Q: The target is a bacterial esterase: MNLKNTLLEALGIEITENTAERCVAVMPVDRRTVQPFGYLHGGASAALAETAASVGAQHFIDQSSQACVGLEINANHLKSVKEGGTVTAVAEPVHTGRATIVYDIKIYDEKERLICVSRCTLAVITK
The starting minibinder is: VIDVDRFLDSISDEDFEAGVRRLARAETPRSPAALARLRRRLARLARRYAKDPRSIVYRAALEYLIRRLSPEEQAALV

Predicted complex (target, then binder):
């Protein structure tokens, strides 16, 4: 997968595990991803969550004839994260239908504290 | 505490090489101070992982950070 000139490259997101059961993605908390007061931007967390869900969802479609597109994402930011280190998103499918795929995503800091919970719905479309 | 070399052996060669290629395309090498901070962070994560080796989070954070080191920086960890 070519990440050059993508949002994933811009935010430093990498996938570290990708199976049908879960997708794990990591993002740095640095100048790319912080809001003006030096804390992890909630929008960056949402981008991380949607990335993990979208990548994981590929396991449930015929990629030659189908694509997943984001339909809805929500995120509840439970704990602030100061600049420094990384955050890890763990995305697990909760619904794998013909037309929609739904993921639960939990994001953790480097002390394994839960900092965000998210749900992402992807629409399955014909290319 | 945790043997970084043994941890690196637990991830696939393809993933490791992909990470090295991404770091080689990175714009700026880390300063000595930044590398020292990264070493301390890696040491903390490694200690946490040693105490909880089933942790998805600690494993992923370690894997991410190690993959983003240049070959020179990885050599400097030993």
């Amino acid at each position: 997968m070519n990440l050059k000139n993508t949002l994933l490259e811009a935010l430093g997101i990498e996938i570290t595990e990708n199976t049908a059961e879960r997708c794990v993605a990591v993002m740095p908390v640095d100048r790319r991803t912080v809001q003006p007061f030096g804390y992890l931007h909630g929008g960056a967390s949402a981008a991380l969550a949607e990335t993990a869900a979208s990548v994981g969802a590929q396991h449930f479609i015929d990629q030659s004839s189908q694509a997943c597109v984001g339909l809805e994402i929500n995120a509840n930011h439970l704990k602030s994260v100061k600049e420094g280190g990384t955050v890890t998103a763990v995305a697990e499918p909760v619904h794998t239908g013909r037309a929609t795929i739904v993921y639960d995503i939990k994001i953790y800091d480097e002390k394994e504290r839960l900092i965000c919970v998210s749900r992402c719905t992807l629409a399955v479309i014909t290319k | 505490v945790i043997d970084v070399d043994r941890f690196l052996d637990s991830i696939s060669d393809e993933d490791f090489e992909a990470g090295v290629r991404r770091l080689a395309r990175a714009e700026t090498p880390r300063s000595p101070a930044a590398l020292a901070r990264l070493r301390r962070r890696l040491a903390r994560l490694a200690r946490r992982y040693a105490k909880d080796p089933r942790s998805i989070v600690y494993r992923a954070a370690l894997e991410y950070l190690i993959r983003r080191l240049s070959p020179e920086e990885q050599a400097a960890l030993v």
How does it sit?

A: Its helix 4 lies across the target's strands. Binder I56 rests on target R22 and V24, while binder Y64 meets target E14, V26 and T86 and hydrogen-bonds to the G12 backbone. Binder R41, L45 and R48 in helix 3, along with S55, V57 and Y58, engage the target's E110–E112 loop. All structures and outcomes here come from computation, not measurement.

Q: What does R41→Y + R48→E do to the binder?

A: It is predicted to weaken binding greatly. The arginines supply a salt bridge and a backbone hydrogen bond to target E110, and the mutant has no reliable pose. Losing positive charge beside that glutamate is a plausible cause.

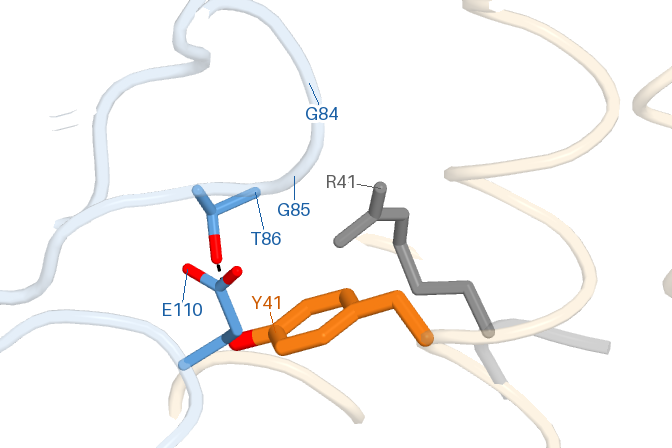
R41→Y near target G85, T86 and E110, with the old side chain gray, the new orange and target residues blue. These views use one predicted model apiece and draw its polar contacts as dashes; the text counts only contacts that most of the models share.

Q: And I56→M + V57→W + Y64→K?

A: This is a far poorer predicted binder, with no dependable placement. Three packing residues change together, including V57, which sits against target Y108 and E112, so the blame cannot be divided.

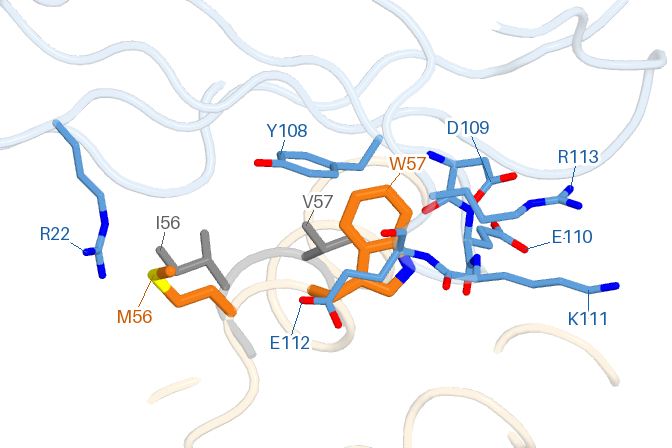
V57→W and I56→M, overlaid on the reference pose, near target R22, Y108 and E112.

Q: What about R22→Q + I56→L + V57→D?

A: Predicted binding weakens sharply, and the pose is uncertain. The binder's own R22, in helix 2, has no lasting target contact. Aspartate at 57 is more suspect, since it would put negative charge beside target E112.

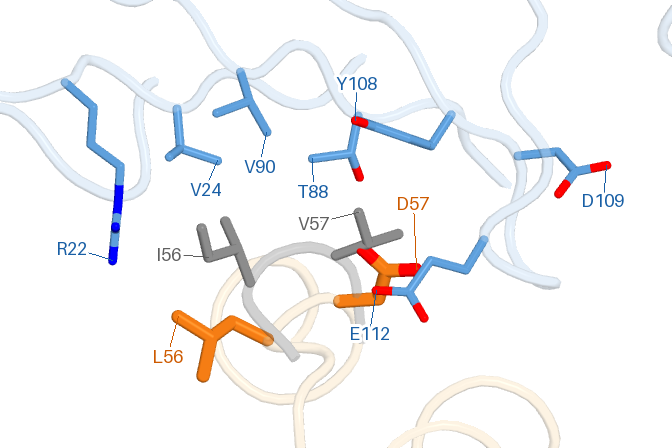
V57→D and I56→L, overlaid on the reference pose, near target V24, Y108 and E112.

Q: How does I11→V + A50→R fare?

A: It is a better predicted binder and becomes the reference. Neither loop position 11 nor helix 3 position 50 steadily touches the target, before or after. Binder R41 loses its packing against target E110 but keeps the salt bridge. The contacts do not explain the gain.

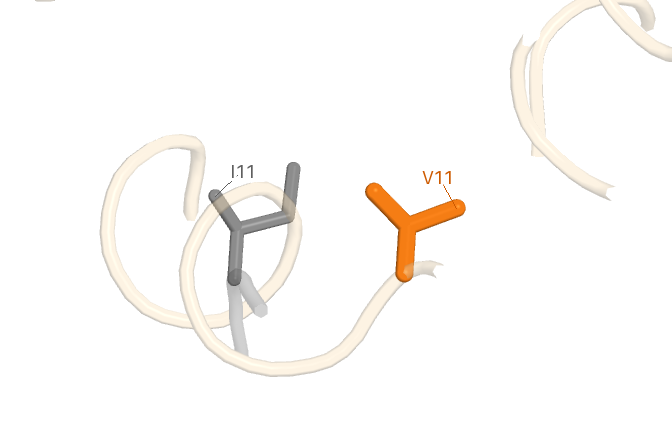
I11→V, with the old binder overlaid on the new pose and no target residue close enough to draw.

Q: What happens with V57→Y + Y58→H + Y64→W?

A: Binding is predicted to weaken greatly. In the reference, Y58 lies against target K111 and E112, and V57 against target T88, Y108 and E112. A ring may not fit in valine's place, though no trustworthy pose shows this.

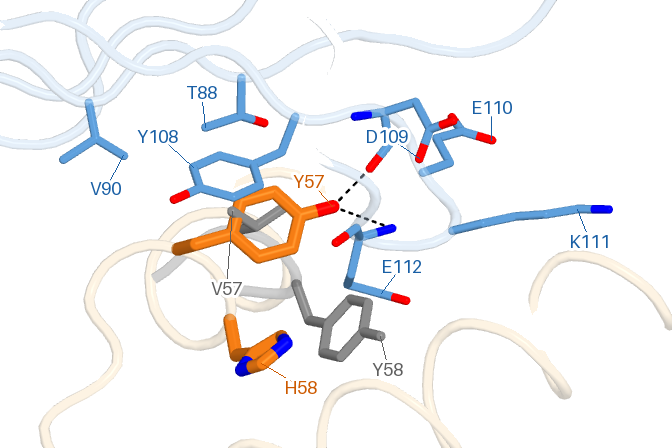
V57→Y and Y58→H near target Y108, K111 and E112.

Q: And R41→Y + E63→Y + Y64→N?

A: The mutant is a much poorer predicted binder and cannot be placed reliably. Binder E63 only grazes target T16, so losing the R41 salt bridge and the Y64 ring probably matters more.

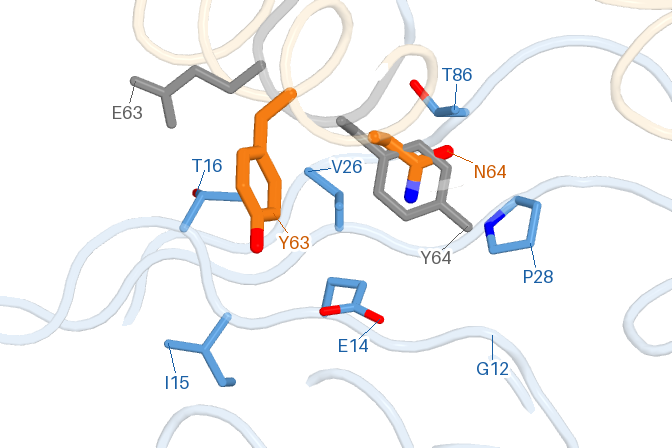
Y64→N and E63→Y near target E14, T16 and V26.

Q: What of R48→E + Y58→E + R67→L?

A: These mutations are predicted to weaken binding severely, leaving no clear pose. Binder R67 only brushes target E14 and T16 in the reference. The new glutamates might repel target E110 and E112, and the Y58 ring is gone too.

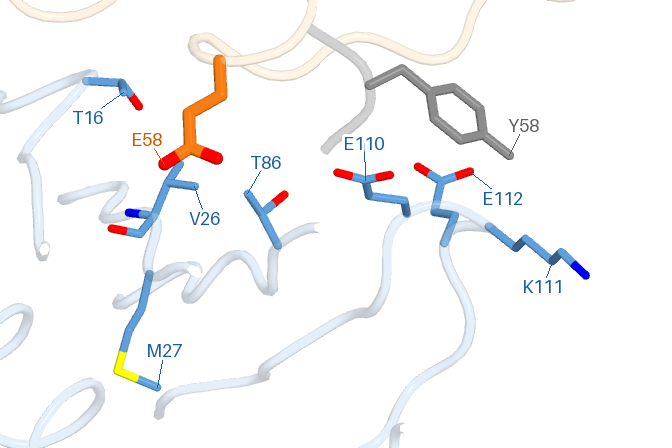
Y58→E, overlaid on the reference pose, near target E110, K111 and E112.

Q: How about P29→L + R50→A + Y64→R?

A: It is a far poorer predicted binder. Loop position 29 and position 50 stay off the interface. Binder R64 keeps the hydrogen bond to target G12, but trades target T86 for P28 and approaches target R32. Repulsion may contribute, as may undoing the earlier mutation at 50.

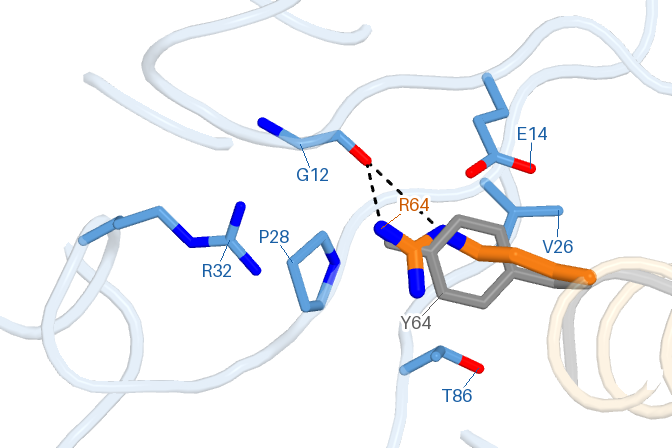
Y64→R near target G12, P28, R32 and T86.

Q: And R48→Q + V57→F?

A: Predicted binding is much weaker, with no settled pose. Glutamine removes a like charge near target K111, but phenylalanine may be too bulky where valine meets target Y108.

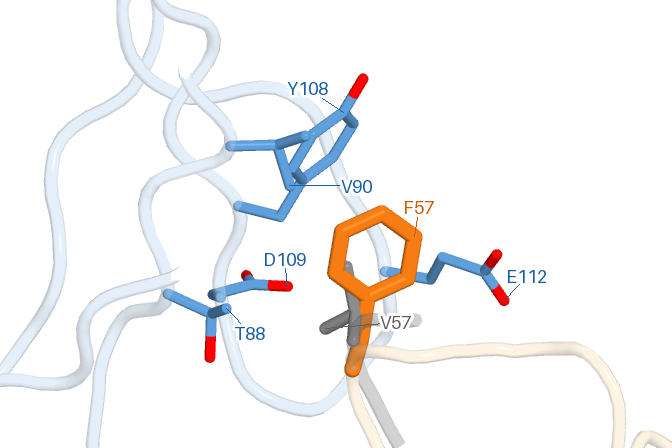
V57→F near target T88, Y108 and E112.

Q: What does I56→V + A60→Q do?

A: It gives a much poorer predicted binder of uncertain placement. Binder I56 covers target R22, V24 and V90, while A60 skims the strands. Valine may reach too little of that surface, and glutamine may crowd it.

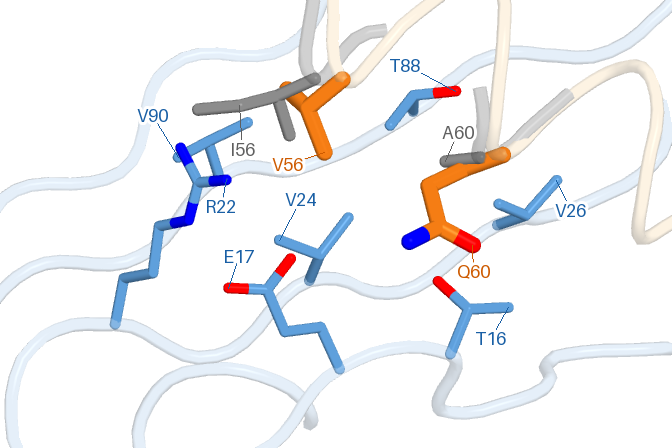
I56→V and A60→Q near target R22, V24, V26 and V90.

Q: What about A60→W + Y64→N + R67→N?

A: A large weakening of binding is predicted, and no reliable pose emerges. Tryptophan could wedge helix 4 away from target V24 and V26, while asparagine at 64 lacks tyrosine's broad packing face.

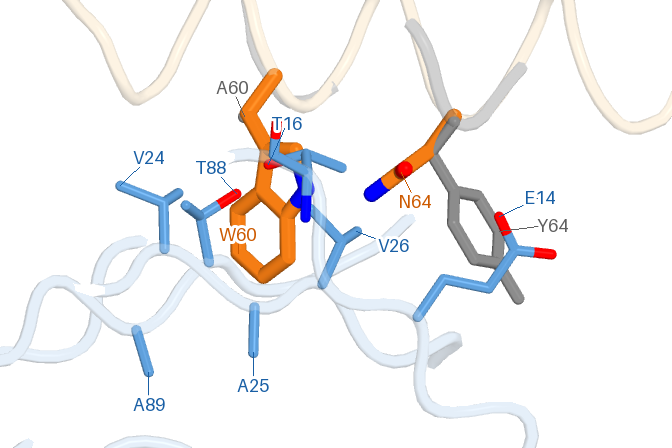
Y64→N and A60→W, overlaid on the reference pose, near target E14, V24 and V26.

Q: And R41→L + S55→H?

A: This mutant is a far poorer predicted binder, without a convincing pose. Leucine cannot form the salt bridge to target E110, and histidine may not reproduce the loop serine's hydrogen bond to target E112.

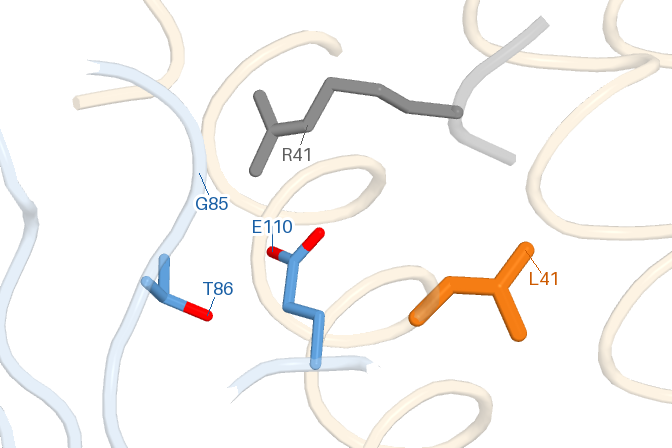
R41→L, overlaid on the reference pose, near target G85, T86 and E110.

Q: How does L45→G + Y64→W fare?

A: It is predicted to weaken binding greatly, and its placement is unclear. Glycine removes the side chain resting on target E110 and may loosen helix 3, though its effect cannot be separated from tryptophan's.

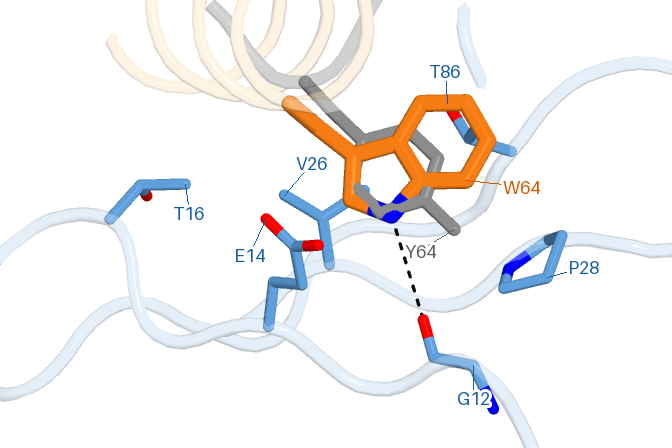
Y64→W near target G12, E14, V26 and T86.

Q: What about V20→L + E63→K + R68→S?

A: This is predicted to strengthen binding and becomes the reference. Where E63 only grazes target T16, K63 lies against it and hydrogen-bonds to its backbone. Binder S68 makes no lasting contact but removes a positive charge near target R32. Position 20, in helix 2, stays off the interface. Both helix 4 mutations plausibly help, but neither is isolated.

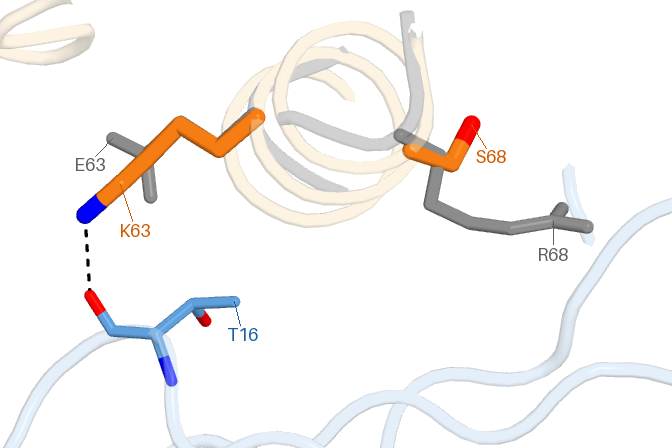
E63→K and R68→S, shown with target T16.

Q: And R48→A + Y64→W + R67→Q?

A: It is a poorer predicted binder. Tryptophan keeps tyrosine's contacts and adds target P28, but the arginines' hydrogen bonds to the backbones of target E110 and I15 disappear. Those losses may account for the decline.

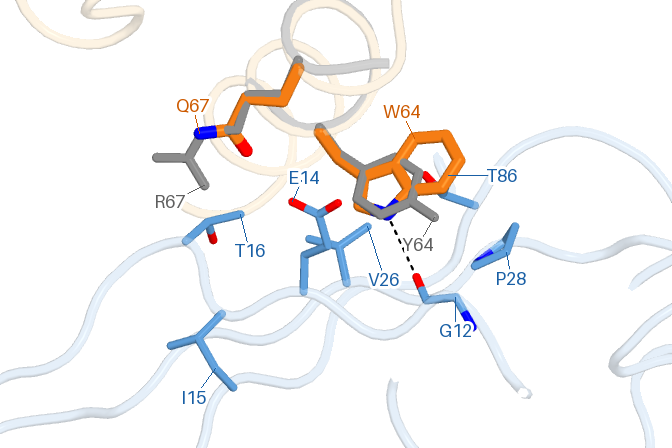
Y64→W and R67→Q near target G12, I15, V26 and P28.

Q: What happens with S55→G + Y58→A + Y64→R?

A: Predicted binding weakens sharply. Glycine loses the hydrogen bond to target E112, alanine gives up most of the Y58 packing, and R64 again sits near target R32. New packing between binder R48 and target K111 apparently does not compensate.

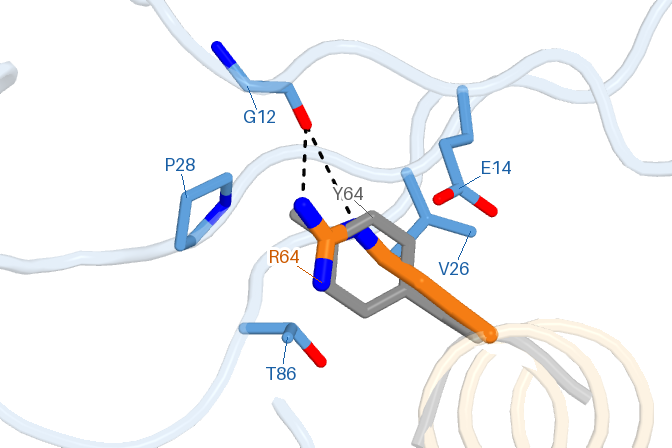
Y64→R near target G12, E14, V26 and P28.

Q: How about V57→W + Y58→N?

A: The result is a much poorer predicted binder with no dependable pose. Tryptophan may crowd target Y108, while asparagine offers less surface to target K111 and E112.

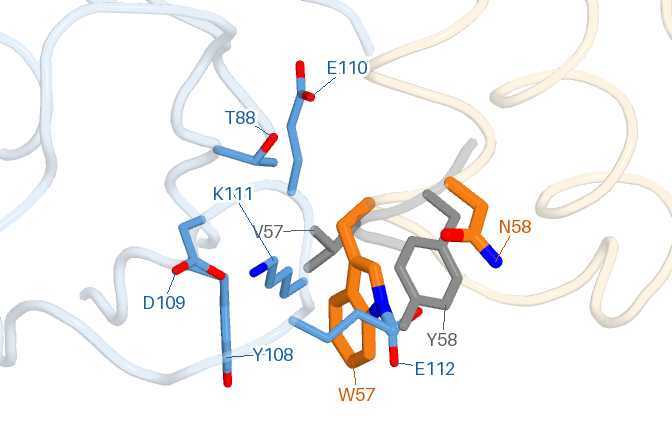
V57→W and Y58→N near target Y108, K111 and E112.

Q: Which design comes out best?

A: The one carrying I11→V + V20→L + A50→R + E63→K + R68→S, a far better predicted binder than the start, with a confidently modelled interface: VIDVDRFLDSVSDEDFEAGLRRLARAETPRSPAALARLRRRLARLARRYRKDPRSIVYRAALKYLIRSLSPEEQAALV

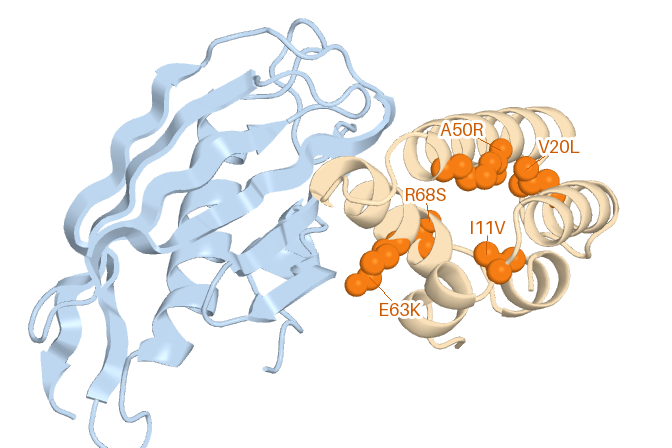
The final complex, with the target pale blue, the binder pale orange and side chains that differ from the start as orange spheres.

Q: What does this target want from a binder?

A: Mutations come in groups here, so individual preferences are inferred. At the target's E110–E112 loop, the predictions favor binder arginines at 41 and 48 and serine at 55 for polar bonds, with leucine at 45 and tyrosine at 58 for packing. Over the strands, they favor compact hydrophobic side chains at binder I56, V57 and A60, an aromatic hydrogen-bond donor at Y64, and long donors at K63 and R67 that reach the target backbone.

They disfavor bulk at binder positions 57 and 60, acidic side chains facing target E110 and E112, and positive charge near target R32.